Client: A lysine in one of the target's loops sits ringed by my nanobody's acidic side chains. The target is a DUF4258 domain-containing protein from Actinomycetes.

Target: MAQFLFVRRIRFTQSARKHRIGTARVLAVIRGQPPRIVPPPGPGLDEQWHWLGVDDRGLELEVIAVLTEKYLLVIHAMPTAFRRNEP

Starting nanobody: QVQLAETGGGLVQPGGARTLSCAASESFSSFLDRGWYRQAPGKPRELVAEIDDDGEIFYGDSLKGRFTISRDNAANTVNLQMNNLAPEDTALYYCNAEKLRGGYVKTYWGQGTQVTVSS

Modelled complex:
Amino acid sequence: MAQFLFVRRIRFTQSARKHRIGTARVLAVIRGQPPRIVPPPGPGLDEQWHWLGVDDRGLELEVIAVLTEKYLLVIHAMPTAFRRNEP
Amino acid sequence: QVQLAETGGGLVQPGGARTLSCAASESFSSFLDRGWYRQAPGKPRELVAEIDDDGEIFYGDSLKGRFTISRDNAANTVNLQMNNLAPEDTALYYCNAEKLRGGYVKTYWGQGTQVTVSS
């Protein structure tokens, strides 16, 4: 499990940058604990990796990425204090 | 449905040059990656070149220096310039692109265009 980061680059989508969380903060969360793995929802789709953890500034972030054969694609990074309380 | 269409294949002499072009039914700016793969008979498909959404270019290990990938935003194409072609470059060349859809990566392939280098 831990060997993934040696072989794949980490990329960020525009949606992952929506809350203006810098890459160093996201990387601190990713390196700081293992993800919760969400299996692929169907054939030919990639699994998602989810983190809920503290960044290098002591703030909790939610981070979601898609794991592909070529890279880990961060699609969401948000401070948990910014989560909307949806009905 | 995304469609990718390759052009520019055909017969070429050893040492010759050829440019392949790939057009997409959606703007390439909305894709994560776009590029070219090839498959020779009896061999696995291999990366030739690709451009990511930051503009970084990646070449297959044995192809760097002879092949150049570029994109033309106005024409909405991804182009592969192949120089100093040799018989071992004979293959079916595929356009490839990847797009984020619904939180997952979707991969698209063209039909392929044949390049044949006759000795």
């Amino acid at each position: 499990m831990a060997q993934f980061l040696f072989v794949r680059r980490i990329r960020f989508t525009q949606s992952a940058r929506k809350h203006r969380i810098g890459t160093a903060r996201v990387l601190a969360v990713i390196r700081g604990q293992p993800p919760r793995i969400v299996p692929p929802p169907g054939p030919g789709l990639d699994e998602q990796w989810h983190w809920l953890g503290v960044d290098d500034r002591g703030l909790e972030l939610e981070v979601i990425a898609v794991l592909t054969e070529k890279y880990l694609l961060v699609i969401h990074a948000m401070p948990t204090a910014f989560r909307r309380n949806e009905p | 449905q995304v469609q990718l269409a390759e052009t520019g294949g055909g017969l070429v002499q050893p040492g010759g040059a050829r440019t392949l072009s790939c057009a997409a039914s959606e703007s390439f700016s909305s894709f994560l990656d776009r590029g070219w793969y090839r498959q020779a008979p009896g061999k696995p498909r291999e990366l030739v070149a690709e451009i990511d959404d930051d503009g970084e270019i990646f070449y297959g290990d044995s192809l760097k220096g002879r092949f150049t990938i570029s994109r033309d935003n106005a024409a909405n194409t991804v182009n592969l310039q192949m120089n100093n072609l040799a018989p071992e470059d004979t293959a079916l060349y595929y356009c490839n692109a990847e797009k984020l859809r619904g939180g997952y990566v979707k991969t698209y392939w063209g039909q392929g265009t044949q390049v044949t280098v006759s000795s």

Consultant: That is the target's K70. Every structure and outcome here is computed, and none is measured. Numbering runs sequentially along each chain, without an antibody scheme. Names like K70 mean target residues unless I say otherwise; substitutions are always the binder's, made on the best design so far.

Client: Do D to V at position 33 and D to Y at 53 gain or lose affinity?

Consultant: They lose predicted affinity. Both aspartates form salt bridges with R11, and the one in CDR1, at 33, also pairs with K70. Neutral replacements cannot do that, though the variant's placement is too uncertain to show new contacts.

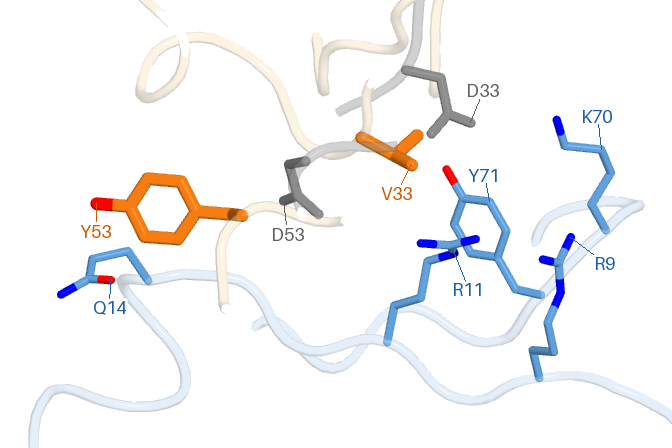
D to V at 33 and D to Y at 53 near R11 and K70, with old side chains gray, new ones orange and target residues blue. Throughout, dashed lines are the polar contacts of just the one model drawn; the description keeps to bonds found in a majority of the models.

Client: Do D to N at position 52, F to L at 58 and G to K at 103 make a stronger partner?

Consultant: No, a much weaker one is predicted, with no reliable pose. Originally, CDR2's aspartate and phenylalanine meet R9, while the CDR3 glycine's backbone hydrogen-bonds to Q48. Any of these changes could be responsible.

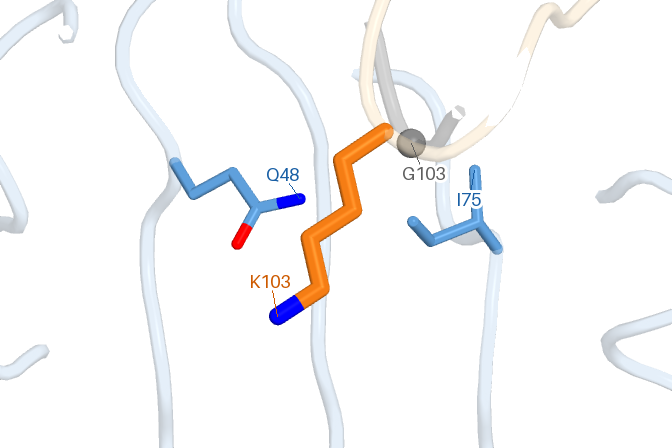
G to K at 103, with Q48 and I75.

Client: How does the design bind with D to E at position 33 and D to N at 52?

Consultant: More weakly, by prediction. Glutamate lengthens the side chain serving R11 and K70, and asparagine removes a charge facing R9. Where they settle is unresolved.

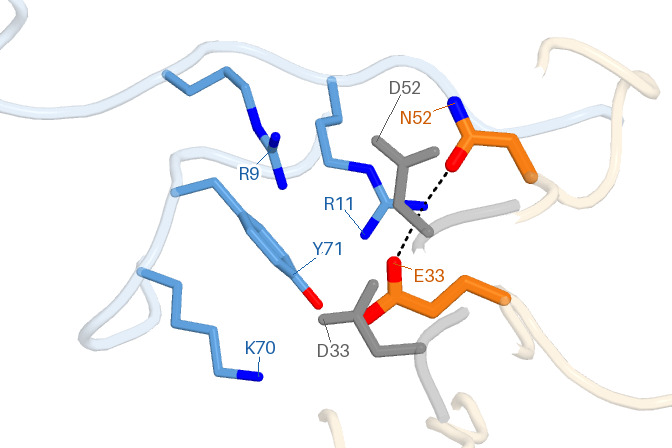
D to E at 33 and D to N at 52, with R9, R11 and K70.

Client: What happens to affinity with D to L at position 52, E to M at 98 and Y to W at 104?

Consultant: Predicted affinity rises, and all three carry forward. Leucine trades the R9 salt bridge for packing on R11. Methionine gives up polar bonds to K70 and Y71 to lie against both and T68. Tryptophan keeps tyrosine's contacts around P41 and L45 and extends to V38, P39 and P40. Broader nonpolar contact plausibly outweighs the lost charge pairs.

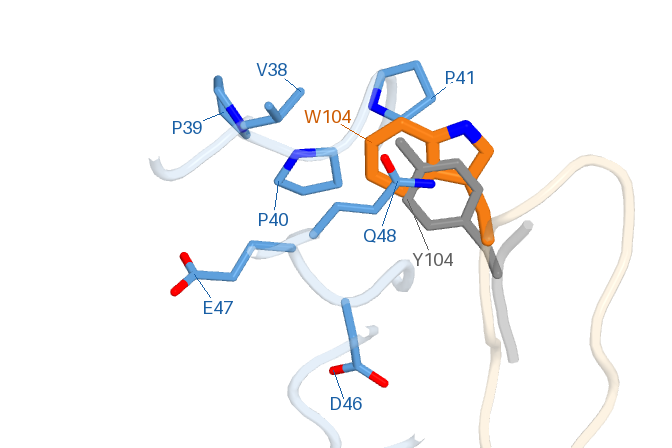
Y to W at 104, with V38, P39, P40 and P41.

Client: Do L to I at position 32 and T to R at 107 give the target a stronger partner?

Consultant: Yes, a far stronger one is predicted, and both stay. Isoleucine rests on L73 as leucine does. Threonine only grazes D46, whereas arginine forms a salt bridge with it and a backbone hydrogen bond with G44. That suggests arginine matters more, but this step doesn't isolate it.

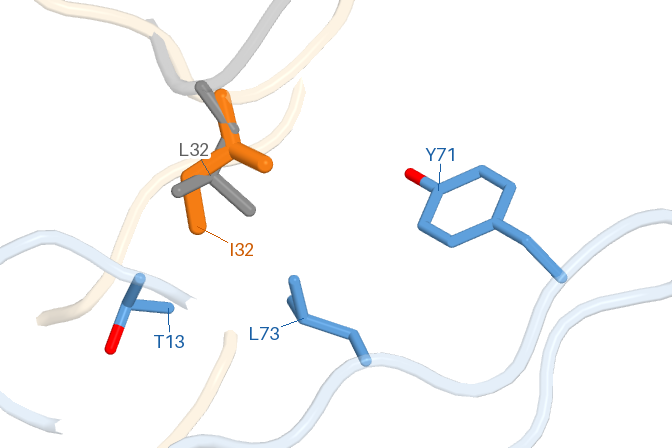
L to I at 32, with T13, Y71 and L73.

Client: Describe binding with F to W at position 58 and L to F at 100.

Consultant: It is modelled as much weaker. Position 58 keeps R9 and K70 but swaps Y71 for R11, and 100 still touches I75. The binder's Y59 loses its backbone bond to K70, so the larger rings may displace that loop's partners.

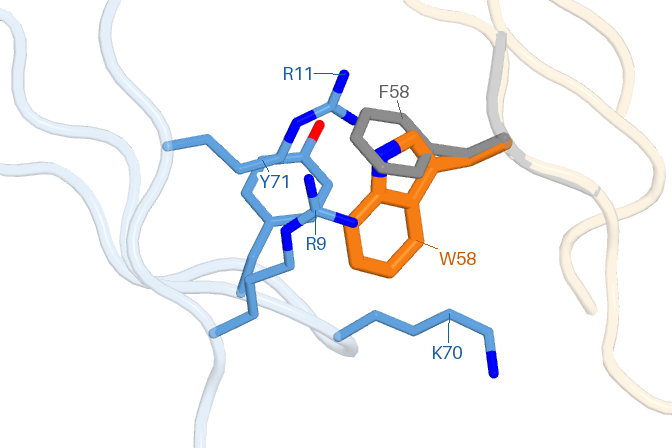
F to W at 58, the old binder laid onto the new pose, with R9, R11, K70 and Y71.

Client: Is affinity gained with E to P at position 50, L to E at 52, E to I at 56 and V to G at 105?

Consultant: Predicted affinity falls sharply, and no dependable pose emerges. Position 50 hardly touches the target, but the others remove side chains that pack on R11 and Y71, pair with R9 and R11, and cover D46 and V66, respectively.

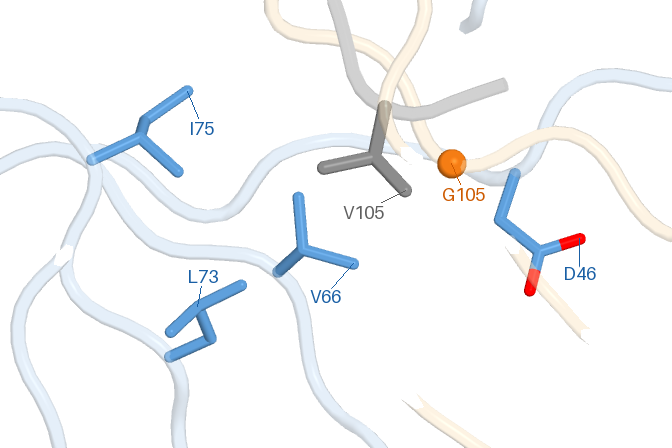
V to G at 105, with D46 and V66.

Client: Is the partner stronger with L to I at position 52, F to S at 58 and V to A at 105?

Consultant: No, it is expected to be far weaker. Isoleucine keeps leucine's contacts and adds L73, but serine loses R9. Alanine keeps the backbone bond to D46 without valine's packing on D46 and V66. The smaller side chains probably leave gaps.

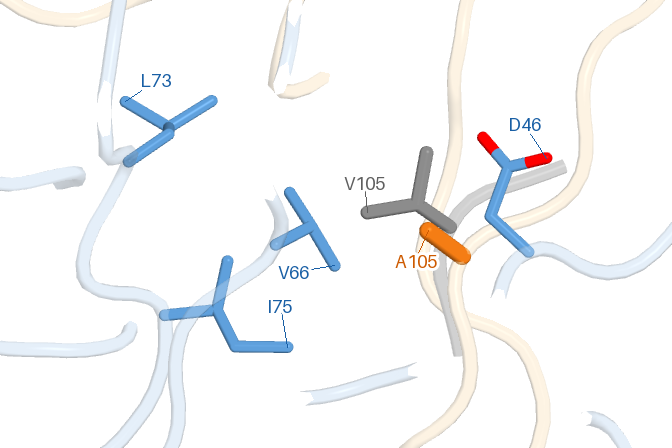
V to A at 105, with D46, V66 and L73.

Client: How does it bind with E to Q at position 56 and W to N at 104?

Consultant: Much more weakly, in the prediction, and its position is uncertain. Glutamine lacks the charge that pairs with R9 and R11, and small, polar asparagine seems a poor substitute for tryptophan across P39 to P41.

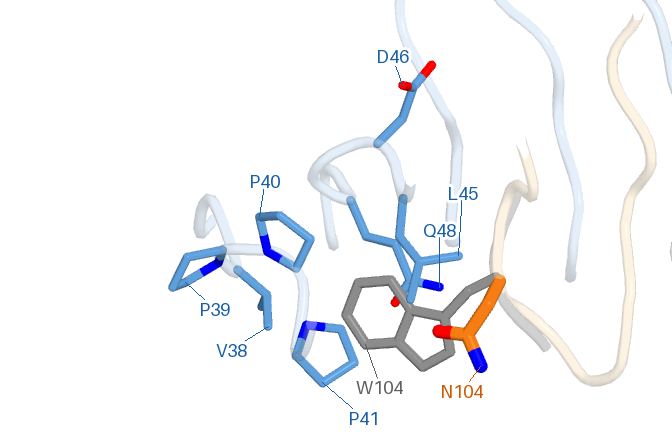
W to N at 104, laid onto the earlier pose, with P39, P40, P41 and L45.

Client: What about affinity with S to G at position 30, F to L at 31, D to N at 53 and K to A at 106?

Consultant: Computed affinity improves, so this becomes the best design so far. Positions 30, 31 and, by now, 53 make no lasting target contact before or after. Lysine lies against L45, while alanine merely brushes G44 and L45. The contacts don't explain the gain.

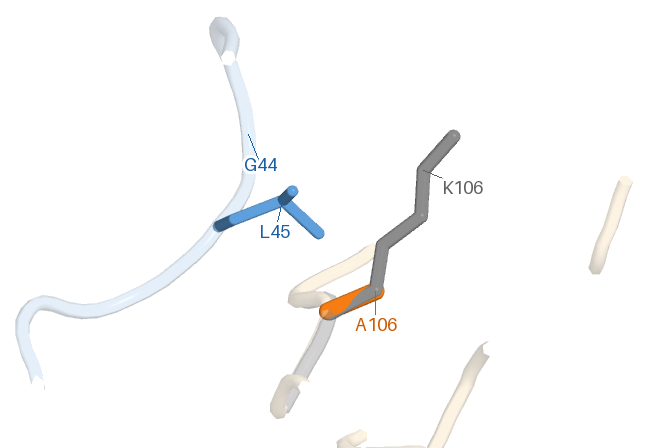
K to A at 106, with G44 and L45.

Client: Do L to A at position 52 and D to Y at 54 strengthen the partnership?

Consultant: No, they are predicted to weaken it greatly. Alanine loses Y71 and scarcely reaches R11, while tyrosine exchanges an R11 salt bridge for a glancing touch on Q14. Other binder residues pick up R11, apparently without compensating.

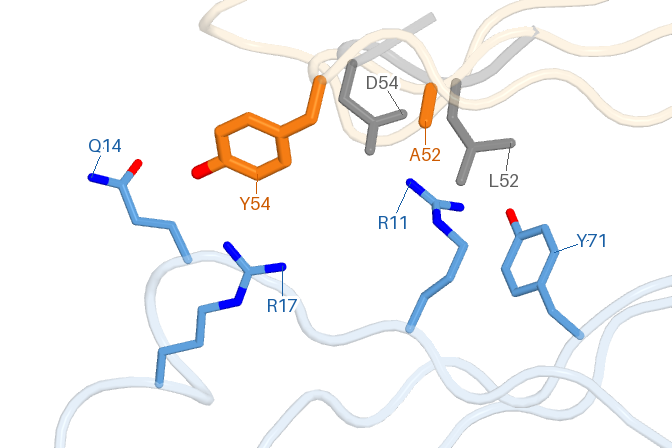
L to A at 52 and D to Y at 54, with R11, Q14 and Y71.

Client: Describe binding with R to L at position 101 and W to R at 104.

Consultant: It is computed to be far weaker. Position 101 stays clear of the target either way. At 104, arginine retains only P41, losing P39, P40, L45 and Q48, which suggests that patch prefers a broad ring.

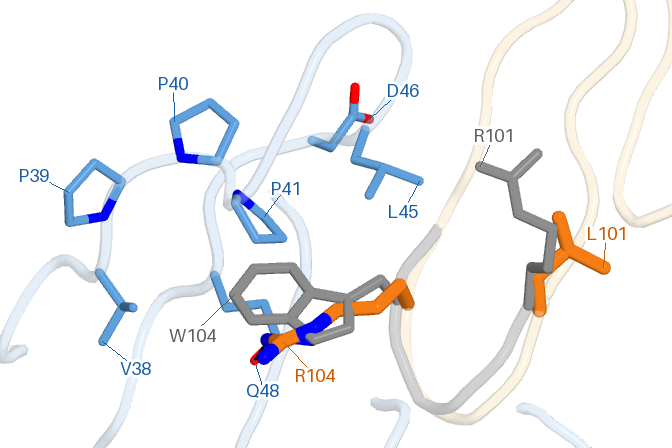
R to L at 101 and W to R at 104, with P39, P40, P41 and L45.

Client: Do E to D at position 56 and R to Y at 107 gain or lose affinity?

Consultant: They lose a great deal of predicted affinity. The shorter aspartate holds R11 but not R9. Tyrosine hydrogen-bonds to D46 and E69's backbone, without arginine's salt bridge or the G44 backbone bond. The binder's L47 also leaves E69 and K70, suggesting a wider shift.

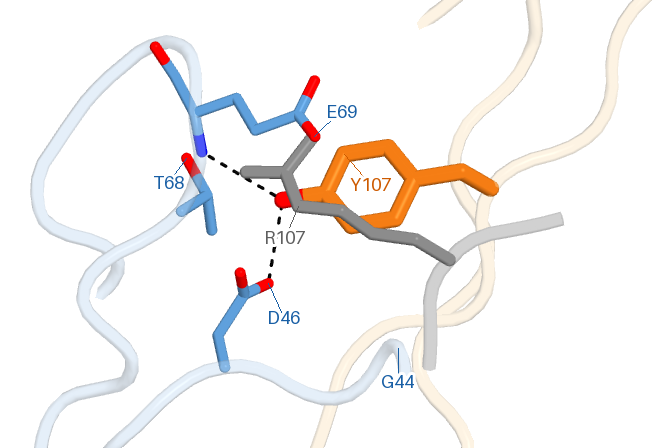
R to Y at 107, with G44, D46 and E69.

Client: Would I to V at position 32, W to T at 104 and R to Y at 107 make a stronger partner?

Consultant: No, a far weaker one is expected, with no trustworthy placement. The edits shrink the side chains on L73 and the prolines and remove the charge facing D46.

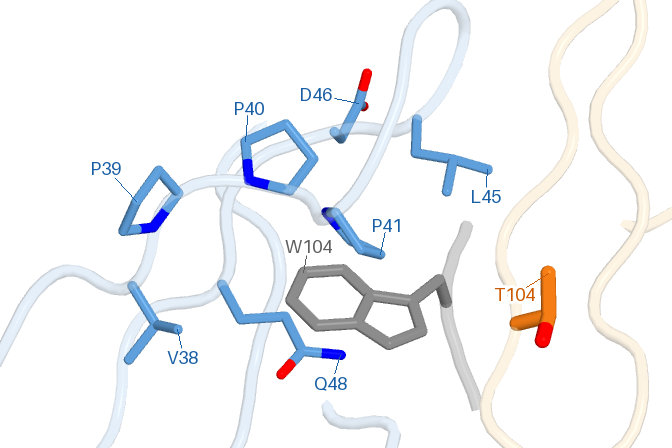
W to T at 104, laid onto the earlier pose, with P39, P40, P41 and L45.

Client: How does it bind with D to G at position 54 and R to P at 101?

Consultant: Much more weakly, as modelled. Glycine drops the R11 salt bridge, and proline just grazes L45 where arginine makes no stable contact. Both also alter backbone flexibility, which may disturb their loops.

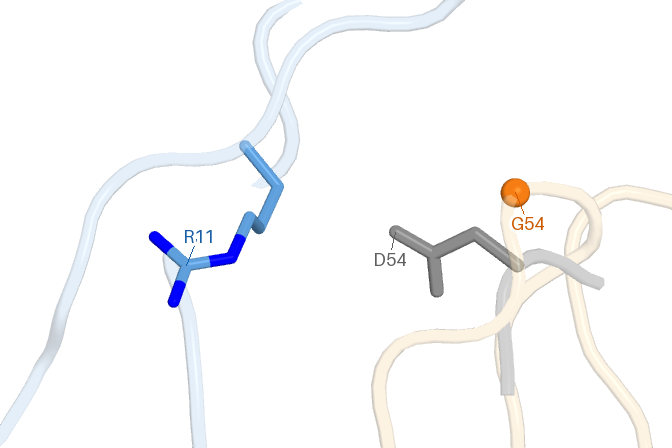
D to G at 54, with R11.

Client: What do D to T at position 54, E to V at 56 and F to Y at 58 do to affinity?

Consultant: Predicted affinity is about the same, and they aren't adopted. Threonine loses R11, and valine replaces salt bridges to R9 and R11 with packing on R11. Tyrosine leaves R9, keeps K70 and Y71, and hydrogen-bonds to R11. Those salt bridges thus seem replaceable, perhaps because R11 stays engaged.

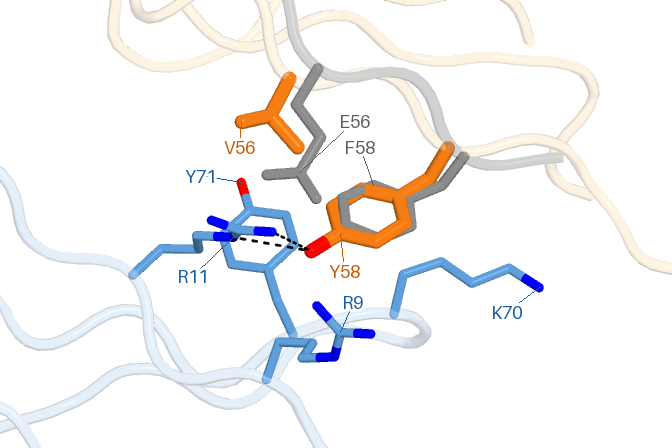
E to V at 56 and F to Y at 58, with R9, R11, K70 and Y71.

Client: Is it a stronger partner with D to L at position 33, L to D at 52 and V to W at 105?

Consultant: No, the prediction is far weaker, and the pose is unclear. Leucine cannot keep aspartate's hydrogen bond to Y71, position 52 loses its nonpolar side chain against R11 and Y71, and tryptophan may crowd valine's place beside D46 and V66.

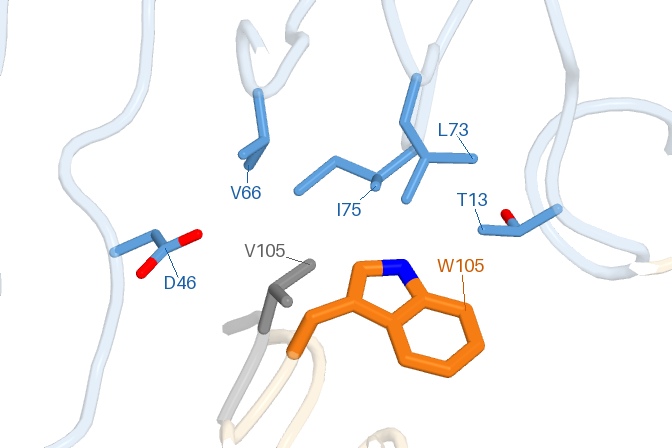
V to W at 105, laid onto the earlier pose, with D46 and V66.

Client: Describe binding with Y to A at position 59 and W to L at 104.

Consultant: It is predicted to be much weaker, without a convincing pose. Tyrosine bonds to K70 through its backbone, which alanine could also do, though its ring may support the fold. Leucine is nonpolar but probably too small to span the prolines.

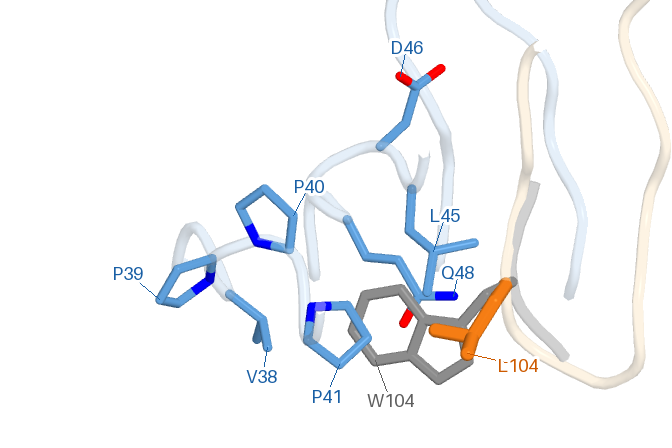
W to L at 104, with P39, P40, P41 and L45.

Client: Which design is best overall?

Consultant: The one from step 10, which also carries the substitutions of steps 4 and 5. It is predicted to bind far better than the start, with a confidently modelled interface.

Final nanobody: QVQLAETGGGLVQPGGARTLSCAASESFSGLIDRGWYRQAPGKPRELVAEILNDGEIFYGDSLKGRFTISRDNAANTVNLQMNNLAPEDTALYYCNAMKLRGGWVARYWGQGTQVTVSS

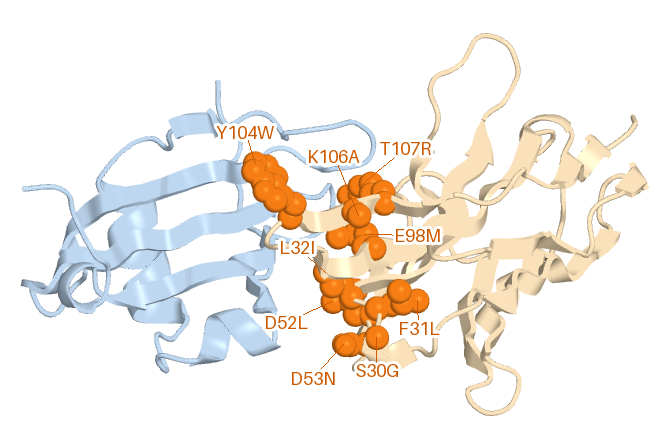
The final complex, target pale blue and binder pale orange, with side chains that differ from the start as orange spheres.

Client: What does this target want from a binder?

Consultant: The predictions favor a CDR3 with tryptophan at 104 across the prolines and L45, valine at 105 against V66, and arginine at 107 pairing with D46, supported by backbone bonds to G44, D46 and Q48. They favor aliphatic side chains at 32 and 100 on L73 and I75, aspartate at 33 bonding to Y71, leucine at 52 against R11 and Y71, and phenylalanine or tyrosine at 58 against K70 and Y71. Acids at 54 and 56 suit R11, though a neutral combination does about as well.

They disfavor replacing the ring at 104 with a smaller or charged side chain, losing the charge at 107, and markedly resizing 52, 58 or 105. Since every step combines substitutions, each single-position preference remains an inference.